A nanobody against the helical face of an archaeal SWIM-type domain

A lysine stood out on one helix of the target, a long, positively charged side chain set among leucines and arginines. The target was a SWIM-type domain-containing protein from a Thermoprotei archaeon, and the binder was a nanobody. All structures and binding outcomes here were computed, and none was measured.

Target sequence: MEREACTTLSQISEDALRLALAKLRARFRGKSKAWLKRCAKRLKDVQRVDVDSWAVKGRPELGDRYPSYLVRVIDGRYRCSCHSPYRPYAAKRRRSVCSHVGSVVLYRLVKRLGGLGDA

Starting nanobody: QVQLVESGGGLVQAGGSLRLSCAASGSISSDNIMGWYRQAPGKQRELVAAIFTSGNTLYADSVKGRFTISRDNAKNTVYLQMNSLKPGDTAVYYCNLFDILSPGFGDYWGQGTQVTVSS

Modelled complex:
Amino acid sequence: MEREACTTLSQISEDALRLALAKLRARFRGKSKAWLKRCAKRLKDVQRVDVDSWAVKGRPELGDRYPSYLVRVIDGRYRCSCHSPYRPYAAKRRRSVCSHVGSVVLYRLVKRLGGLGDA
Amino acid sequence: QVQLVESGGGLVQAGGSLRLSCAASGSISSDNIMGWYRQAPGKQRELVAAIFTSGNTLYADSVKGRFTISRDNAKNTVYLQMNSLKPGDTAVYYCNLFDILSPGFGDYWGQGTQVTVSS
């Protein structure tokens, strides 16, 4: 199918994705619909690389400047390599959350709901 | 830390019914997904049904119309009513609680309860 956004989505029920997106929206209330769409588009680009780490393939059409991004959970918080040098707004609320982090959260929800191994 | 205790499994003839229960105890978050997964010998664990604290549900296609998931948030207990059982439903059924409140997520599993459906 030419409109497939990623192979992972073709393996996941539409209901599971819809519920996961609704939960993502509720968790990140300050984010736009466009941000949510970017998270969904990135879903196919997320790959777990360690117990607390995920790689997200960069996409120029989504505004990315690098070929890959690393998202990690450190001290109970998501951190993305796109903020690496200057930790801007470490004390800021969720509006600094990038769609790379959002895509990892979505990926983990979808993986658990789909029963596709470790989330 | 969360403990999950399943009950209600057993041997039943095809066409029969069983009701599984899973009680969660410990430090249970206000935002979680509880669900039932099953694993037959030589197969991967698969989703059967999941229910959010909001009451939203998700079912595997193979059990829709036959199984009903419900939960009692006050007791942190999830139920699976299994009707019209088939030999293909034979598996170990695991209760899962997926804590989605914290960024690191919590993923807790019960010990499993055997369901055997004889023809």
């Amino acid at each position: 199918m030419e409109r497939e956004a990623c192979t992972t989505l073709s393996q996941i029920s539409e209901d599971a994705l819809r519920l996961a997106l609704a939960k993502l929206r509720a968790r990140f209330r300050g984010k736009s619909k466009a941000w949510l769409k970017r998270c969904a588009k990135r879903l196919k680009d997320v790959q777990r690389v360690d117990v607390d780490s995920w790689a997200v393939k960069g996409r120029p059409e989504l505004g990315d400047r690098y070929p890959s991004y690393l998202v990690r959970v450190i001290d109970g918080r998501y951190r993305c390599s796109c903020h690496s040098p200057y930790r801007p707004y470490a004390a800021k609320r969720r509006r600094s959350v990038c769609s790379h982090v959002g895509s990892v959260v979505l990926y983990r929800l979808v993986k658990r709901l789909g029963g596709l191994g470790d989330a | 830390q969360v403990q999950l205790v399943e009950s209600g499994g057993g041997l039943v003839q095809a066409g029969g019914s069983l009701r599984l229960s899973c009680a969660a105890s410990g430090s249970i978050s206000s935002d979680n997904i509880m669900g039932w997964y099953r694993q037959a010998p030589g197969k991967q664990r698969e989703l059967v049904a999941a229910i959010f604290t909001s009451g939203n549900t998700l079912y595997a296609d193979s059990v829709k119309g036959r199984f009903t998931i419900s939960r009692d948030n006050a007791k942190n207990t999830v139920y699976l009513q299994m009707n019209s059982l088939k030999p293909g439903d034979t598996a170990v059924y695991y209760c899962n609680l997926f804590d989605i409140l914290s960024p690191g997520f919590g993923d807790y599993w019960g010990q499993g309860t055997q369901v055997t459906v004889s023809s």

Residues were numbered sequentially along each chain, without an antibody scheme. In the starting design, that lysine, the target's Lys23, formed a salt bridge with binder Asp31 and touched binder Phe52 and Ile100. Binder CDR2 lay against the target's Leu19 and Leu113, while CDR3 reached the target's Tyr78, Arg108 and Arg112. Each trial edited the working design, meaning the best binder so far.

In trial 1, p.Ser102Gln/p.Gly104Asn/p.Asp107Leu was predicted to reduce affinity greatly. No reliable complex emerged. Of these CDR3 residues, Ser102 had only grazed the target's Arg27, but Gly104 had made a backbone hydrogen bond to target Arg108, and Asp107 a salt bridge with target Arg112. Leucine cannot pair with a charge, and replacing glycine restricts a loop, so either may have contributed.

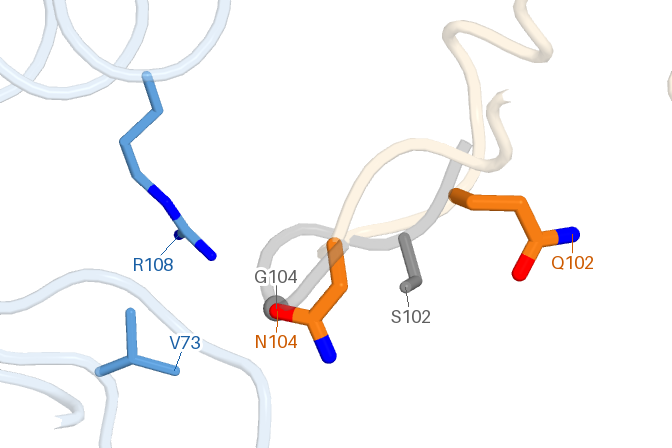
Binder p.Gly104Asn/p.Ser102Gln near target Val73 and Arg108, with old side chains gray, new ones orange and target residues blue. Each close-up shows one of several predicted models, with close polar atoms joined by dashes; some don't hold up in repeat predictions, and the text doesn't count them.

In trial 2, p.Ile33Val/p.Asn56Asp/p.Ile100Trp helped predicted binding greatly. In CDR3, Ile100 had rested on the target's Lys23. Trp100 also covered target Arg27, Val105 and Leu109, and its backbone hydrogen-bonded to target Arg108 as Gly104's bond lapsed. A broad indole suits such a mixture of hydrophobic side chains and long basic ones. In CDR2, Asp56 kept its contact with target Leu19 and added a salt bridge to Lys23. Binder Ser54 also bonded to that lysine, and binder Asp31 switched to Arg27. The shorter Val33 in CDR1 loosened its contact with target Leu113. The edits could not be credited separately, and all three entered the working design.

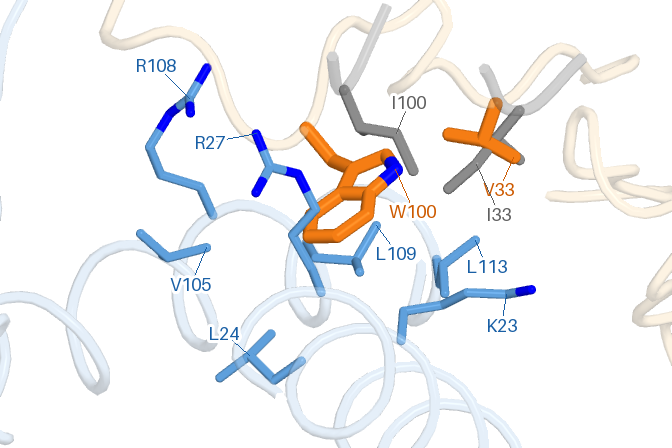
Binder p.Ile100Trp/p.Ile33Val with target Lys23, Arg27, Val105, Leu109 and Leu113.

After p.Phe98Trp/p.Trp100Gln/p.Gly104Lys in trial 3, modelled binding moved sharply downward from the working design. The variant could not be placed with confidence. Binder Phe98 had lain against the target's Arg108, Leu109 and Arg112, with Trp100 covering the neighboring patch. Glutamine offers much less hydrophobic surface than tryptophan, and a lysine at binder position 104 may have been repelled by target Arg108.

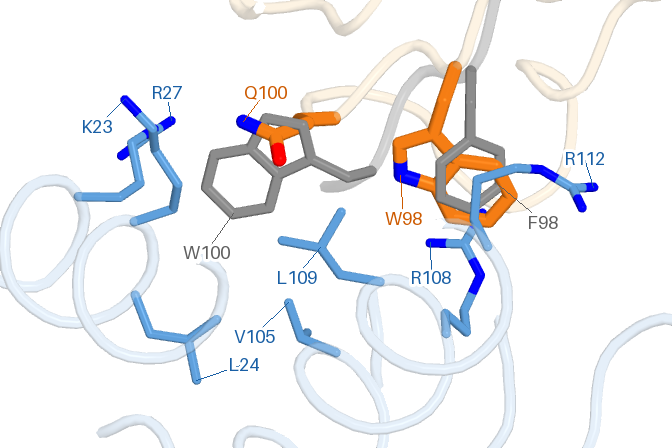
Binder p.Trp100Gln/p.Phe98Trp laid onto the earlier pose, with target Lys23, Arg27, Leu109 and Arg112.

Trial 4 introduced p.Leu58His/p.Phe98Tyr/p.Pro103Phe, and the computed verdict was destabilizing. His58 in CDR2 kept leucine's contacts and added a hydrogen bond to the backbone of target Leu113. Binder Tyr98 bonded to target Arg108 but left Leu109. Binder Pro103 had nestled against the target's Val73 and Tyr78, whereas phenylalanine only brushed Val73 and Arg108. The new hydrogen bonds apparently did not repay the lost packing.

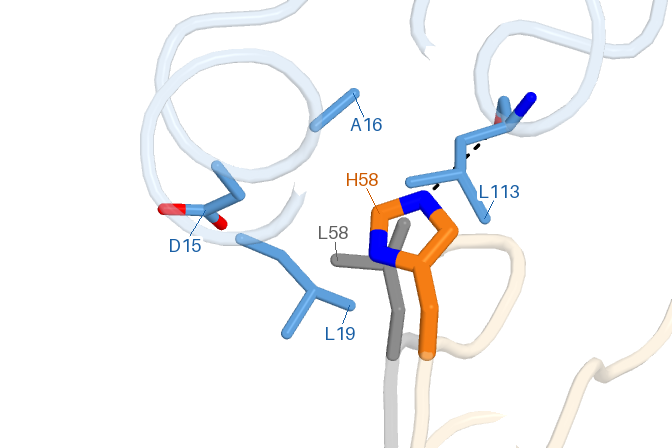
Binder p.Leu58His with target Asp15, Ala16, Leu19 and Leu113.

Once p.Phe52Tyr/p.Leu101Asp was introduced in trial 5, the predicted interaction weakened severely. No dependable binding arrangement was found. Phe52 in CDR2 had sat among the target's Leu19, Lys23, Leu109 and Leu113, a largely nonpolar setting that might not accommodate a hydroxyl. Leu101 in CDR3 had covered target Arg27 and Phe28, and aspartate would be a poor partner for the aromatic ring.

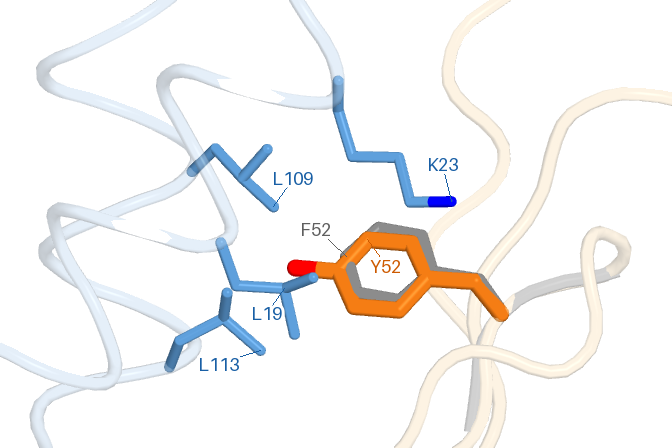
Binder p.Phe52Tyr laid onto the earlier pose, with target Leu19, Lys23, Leu109 and Leu113.

In the model for trial 6, p.Asp31Leu/p.Pro103Thr appeared to compromise binding badly. Leu31 in CDR1 gave up the salt bridge with target Arg27 and made only glancing contact. Binder Thr103 stayed on target Val73 and gained a backbone hydrogen bond to Arg108, but lost Tyr78. Binder Leu101 also slipped off target Phe28, suggesting that proline had helped hold CDR3 in shape.

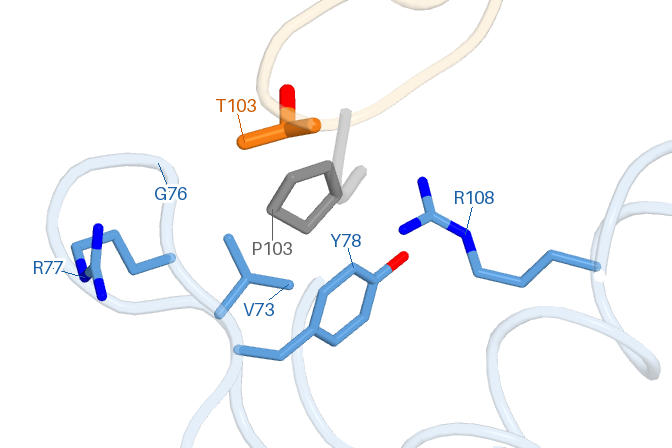
Binder p.Pro103Thr with target Val73, Tyr78 and Arg108.

The p.Thr57Met/p.Leu58Lys substitutions of trial 7 reduced predicted affinity. Binder position 57 remained at the fringe of target Leu19, and binder Lys58 touched the same target residues as leucine: Asp15, Ala16 and Leu113. The new lysine formed no salt bridge with Asp15, however, and binder Lys64 lost its own. Binder Asp31 also parted from target Arg27. Those lost charge pairs may explain the decline.

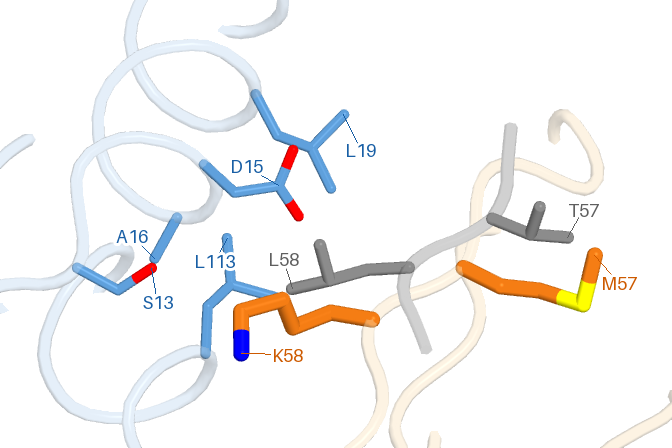
Binder p.Leu58Lys/p.Thr57Met with target Asp15, Ala16, Leu19 and Leu113.

In trial 8, p.Phe52Tyr/p.Thr57Leu/p.Pro103Thr hurt modelled binding severely. The binder had no credible placement. Binder Thr57 had hardly engaged target Leu19, so the likelier causes were the hydroxyl among the target's leucines and the loss of proline beside target Tyr78. Both edits had already appeared in poor variants, though neither alone.

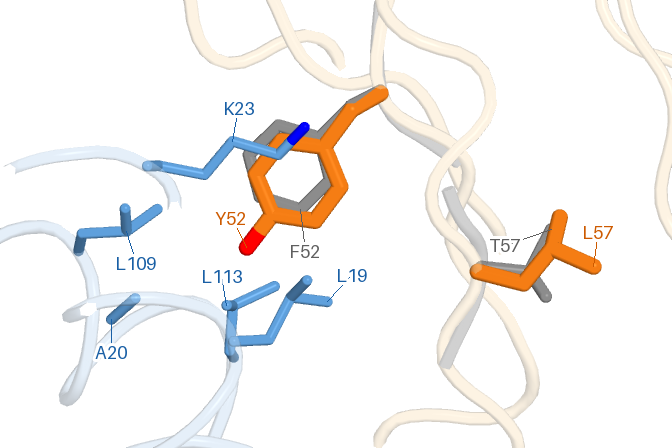
Binder p.Phe52Tyr/p.Thr57Leu laid onto the earlier pose, with target Leu19, Lys23 and Leu113.

With p.Phe52Trp/p.Pro103Leu in trial 9, predicted binding fell far below the working design. Binder Trp52 reached the same target residues as phenylalanine, so the extra bulk gained no partner. Binder Leu103 touched target Val73 and Gly76 but not Tyr78. Binder Gly104 regained its bond to target Arg108, while Asp31 lost its bridge to target Arg27. These shifts only partly explained so large a drop.

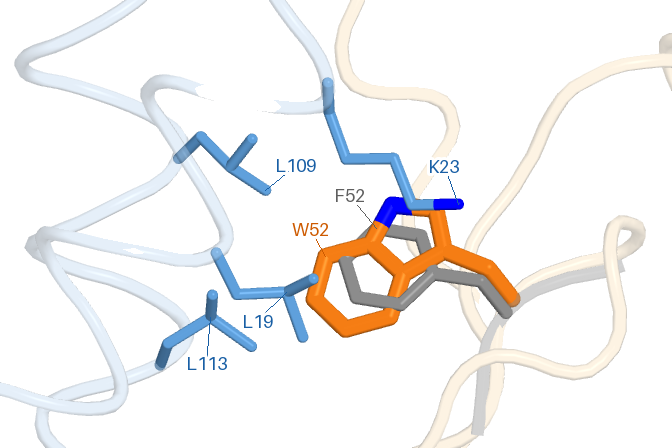
Binder p.Phe52Trp with target Leu19, Lys23, Leu109 and Leu113.

The edits in trial 10 were p.Ala50Phe/p.Phe52Tyr/p.Trp100Tyr, computed to be strongly destabilizing. No trustworthy complex resulted. Ala50 in CDR2 had just reached target Leu113, and a ring there might have crowded binder position 52. Binder Tyr100 offered less surface than tryptophan for the patch around target Val105. Since every Tyr52 variant lacked a reliable complex, that edit was also suspect.

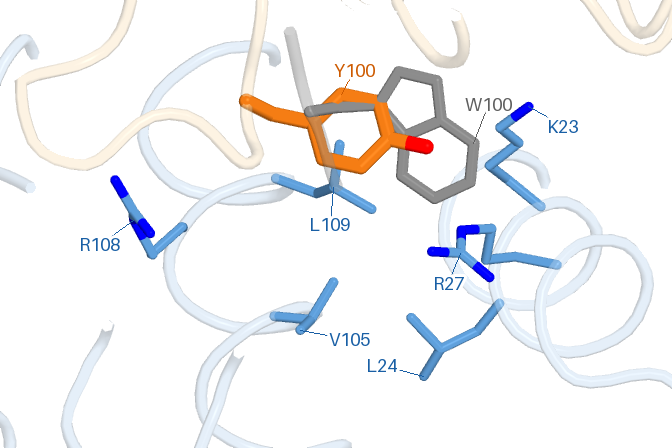
Binder p.Trp100Tyr with target Lys23, Arg27, Val105 and Leu109.

Once p.Phe98Asp/p.Ser102Tyr was made in trial 11, the modelled interaction weakened greatly. The binder adopted a different pose, in which Asp98 formed salt bridges with the target's Lys23 and Arg112. Phenylalanine's packing on target Arg108 and Leu109 was gone. Binder Ser102 had made a backbone hydrogen bond to Arg108, whereas Tyr102 found no stable partner. Matching the target's charge was apparently not enough.

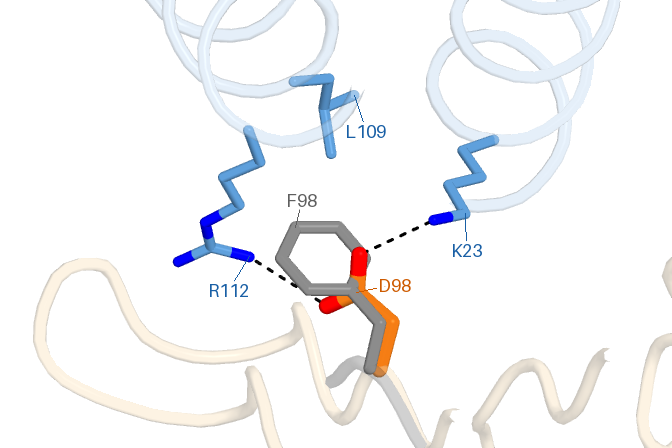
Binder p.Phe98Asp, with the old binder laid onto the new pose, beside target Lys23, Leu109 and Arg112.

In trial 12, p.Asp56Ile/p.Pro103Trp/p.Gly104Tyr appeared highly damaging to predicted binding. The model settled on no convincing arrangement. Isoleucine removed the binder charge that had paired with target Lys23. The other edits put large rings in place of a compact proline-glycine pair, probably disturbing CDR3 beside the target's Val73 and Tyr78.

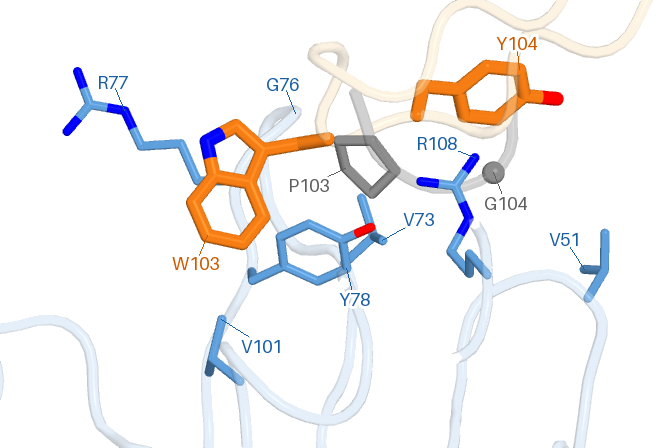
Binder p.Pro103Trp/p.Gly104Tyr laid onto the earlier pose, with target Val73, Tyr78 and Arg108.

The p.Phe98Arg/p.Leu101Phe/p.Pro103Phe substitutions of trial 13 cut predicted affinity sharply. The complex was too uncertain for new contacts to be read. Binder Arg98 would bring positive charge to where phenylalanine had lain against the target's Arg108 and Arg112, making repulsion plausible. Larger rings also replaced the CDR3 residues that had fitted against target Phe28 and Tyr78.

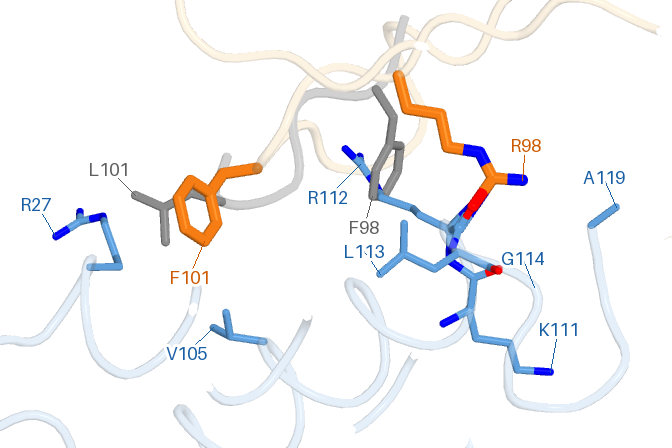
Binder p.Leu101Phe/p.Phe98Arg with target Arg27, Val105, Arg112 and Leu113.

In trial 14, p.Val33Leu/p.Ser54Ile/p.Asp99Trp hurt computed binding. Binder Leu33 pressed more firmly on target Leu113, and binder Asn96 gained a hydrogen bond to target Arg112. However, Ile54 in CDR2 could not keep serine's hydrogen bond to target Lys23, and Trp99 in CDR3 found no lasting contact. Binder Trp100 withdrew from the target's Lys23 and Arg27, and Asp31 lost its salt bridge. The losses along that helix seemed to outweigh the gains.

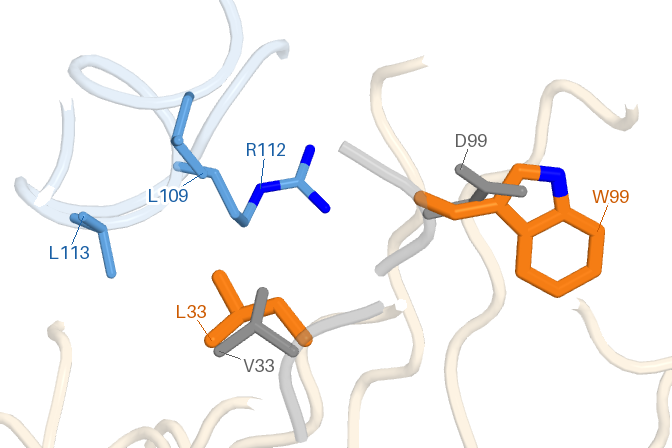
Binder p.Val33Leu/p.Asp99Trp with target Leu109, Arg112 and Leu113.

After p.Ser54Asp/p.Phe105Leu in trial 15, predicted binding moved upward from the working design. Binder Asp54 turned a hydrogen bond with target Lys23 into a salt bridge, joining binder Asp56 at that lysine. In CDR3, Phe105 had only skimmed target Arg108, whereas leucine settled against the target's Asp52, Trp54, Val73 and Arg108. The smaller, branched side chain probably fitted better there. Binder Asn96 bonded to target Arg112, although binder Phe98 left target Leu109. Either edit could have driven the gain, and both joined the working design.

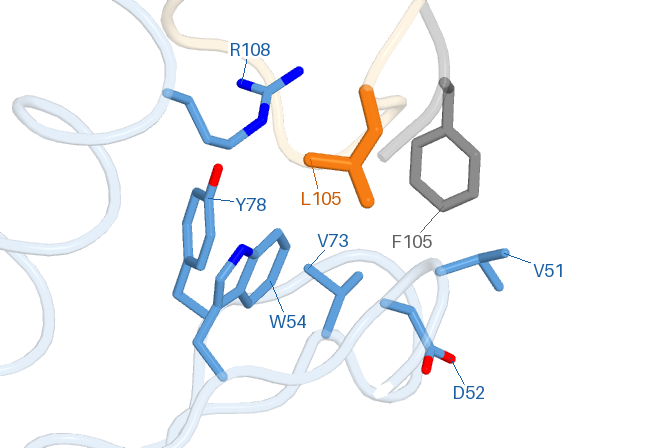
Binder p.Phe105Leu with target Asp52, Trp54, Val73 and Arg108.

Trial 16 brought p.Tyr59Trp/p.Asp99Tyr, and the modelled verdict was destabilizing. Position 59 in CDR2 made no consistent contact with either ring, and binder Tyr99 kept aspartate's backbone hydrogen bond to target Arg108. The local contacts therefore did not explain the result. Elsewhere, framework Leu47 left target Leu113 and binder Leu105 left target Asp52 and Trp54, suggesting an indirect effect.

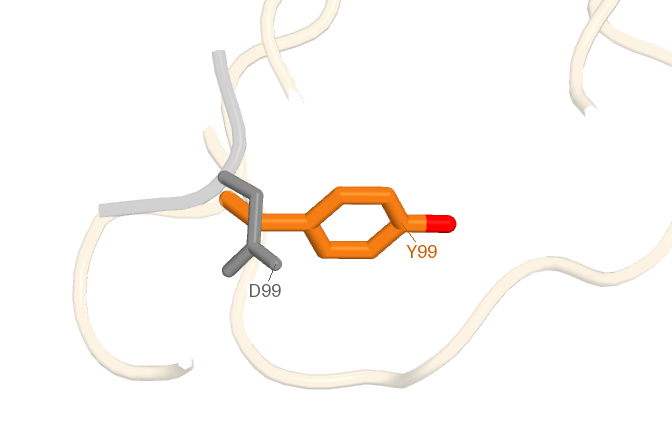
Binder p.Asp99Tyr, with no target residue close enough to draw.

Once p.Asp56Trp/p.Leu58Ile/p.Phe98Tyr was introduced in trial 17, the predicted interaction weakened greatly. Binder Trp56 lay on the target's Leu19 and Ala22, giving up the salt bridge to Lys23. Binder Ile58 traded target Leu113 for Leu19, and binder Tyr98 traded target Arg108 for Leu109. Binder Tyr37, Asn96 and Asp99 also lost contacts with the target's Arg108 or Arg112, so the grip on both helices seemed to suffer.

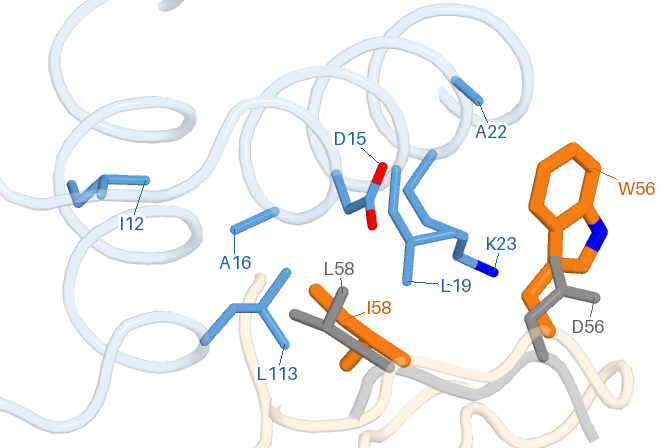
Binder p.Leu58Ile/p.Asp56Trp with target Leu19, Ala22, Lys23 and Leu113.

In trial 18, p.Asp56Thr/p.Leu58Lys/p.Phe98Tyr appeared to compromise computed binding severely. Binder Thr56 offered target Lys23 a hydrogen bond in place of a salt bridge and no longer touched Leu19. Binder Lys58 kept leucine's contacts and added Leu19, but binder Lys64 again lost target Asp15, perhaps because the two lysines repelled each other. Binder Tyr98 bonded to target Arg108, which seemingly did not compensate.

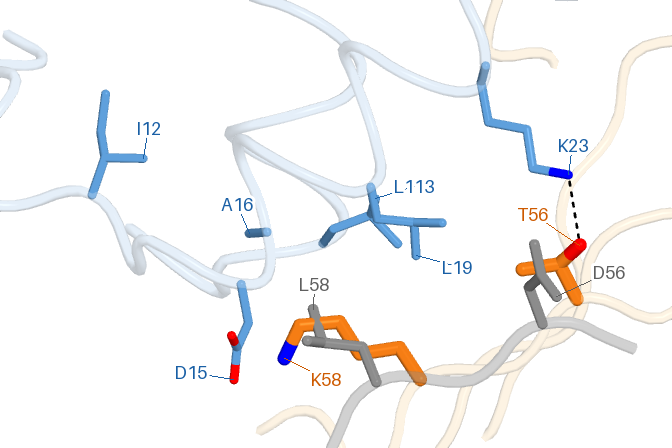
Binder p.Leu58Lys/p.Asp56Thr with target Asp15, Leu19, Lys23 and Leu113.

The best design overall came from trial 15 and carried p.Ile33Val/p.Ser54Asp/p.Asn56Asp/p.Ile100Trp/p.Phe105Leu. Its interface was modelled with confidence, and it was predicted to bind far better than the start.

Final nanobody: QVQLVESGGGLVQAGGSLRLSCAASGSISSDNVMGWYRQAPGKQRELVAAIFTDGDTLYADSVKGRFTISRDNAKNTVYLQMNSLKPGDTAVYYCNLFDWLSPGLGDYWGQGTQVTVSS

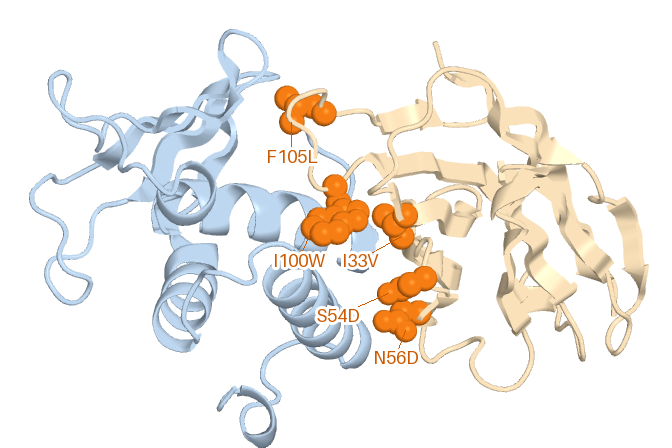
The final complex, with the target pale blue, the binder pale orange and the side chains that differ from the start as orange spheres.

The predictions favored acidic side chains facing the target's basic residues: binder Asp54 and Asp56 at Lys23, Asp31 at Arg27, and Asp107 at Arg112. Binder Lys64 supplied the opposite charge for target Asp15. They also favored closely fitting nonpolar residues. Binder Phe52 and Leu58 covered the target's leucine patch, Trp100 spanned target Lys23, Arg27, Val105 and Leu109, and Phe98 lay along target Arg108 and Arg112. Binder Leu101 met target Phe28, while the compact Pro103 and Leu105 fitted against target Tyr78 and Trp54 respectively.

Because edits always came in groups, the preference at any single position remained an inference. The predictions disfavored variants that removed those charge pairs, placed lysine at binder position 58, replaced Phe52, Phe98 or Trp100, or enlarged Pro103 or Gly104. Extra bulk and new hydrogen bonds were best avoided where they cost existing packing or salt bridges.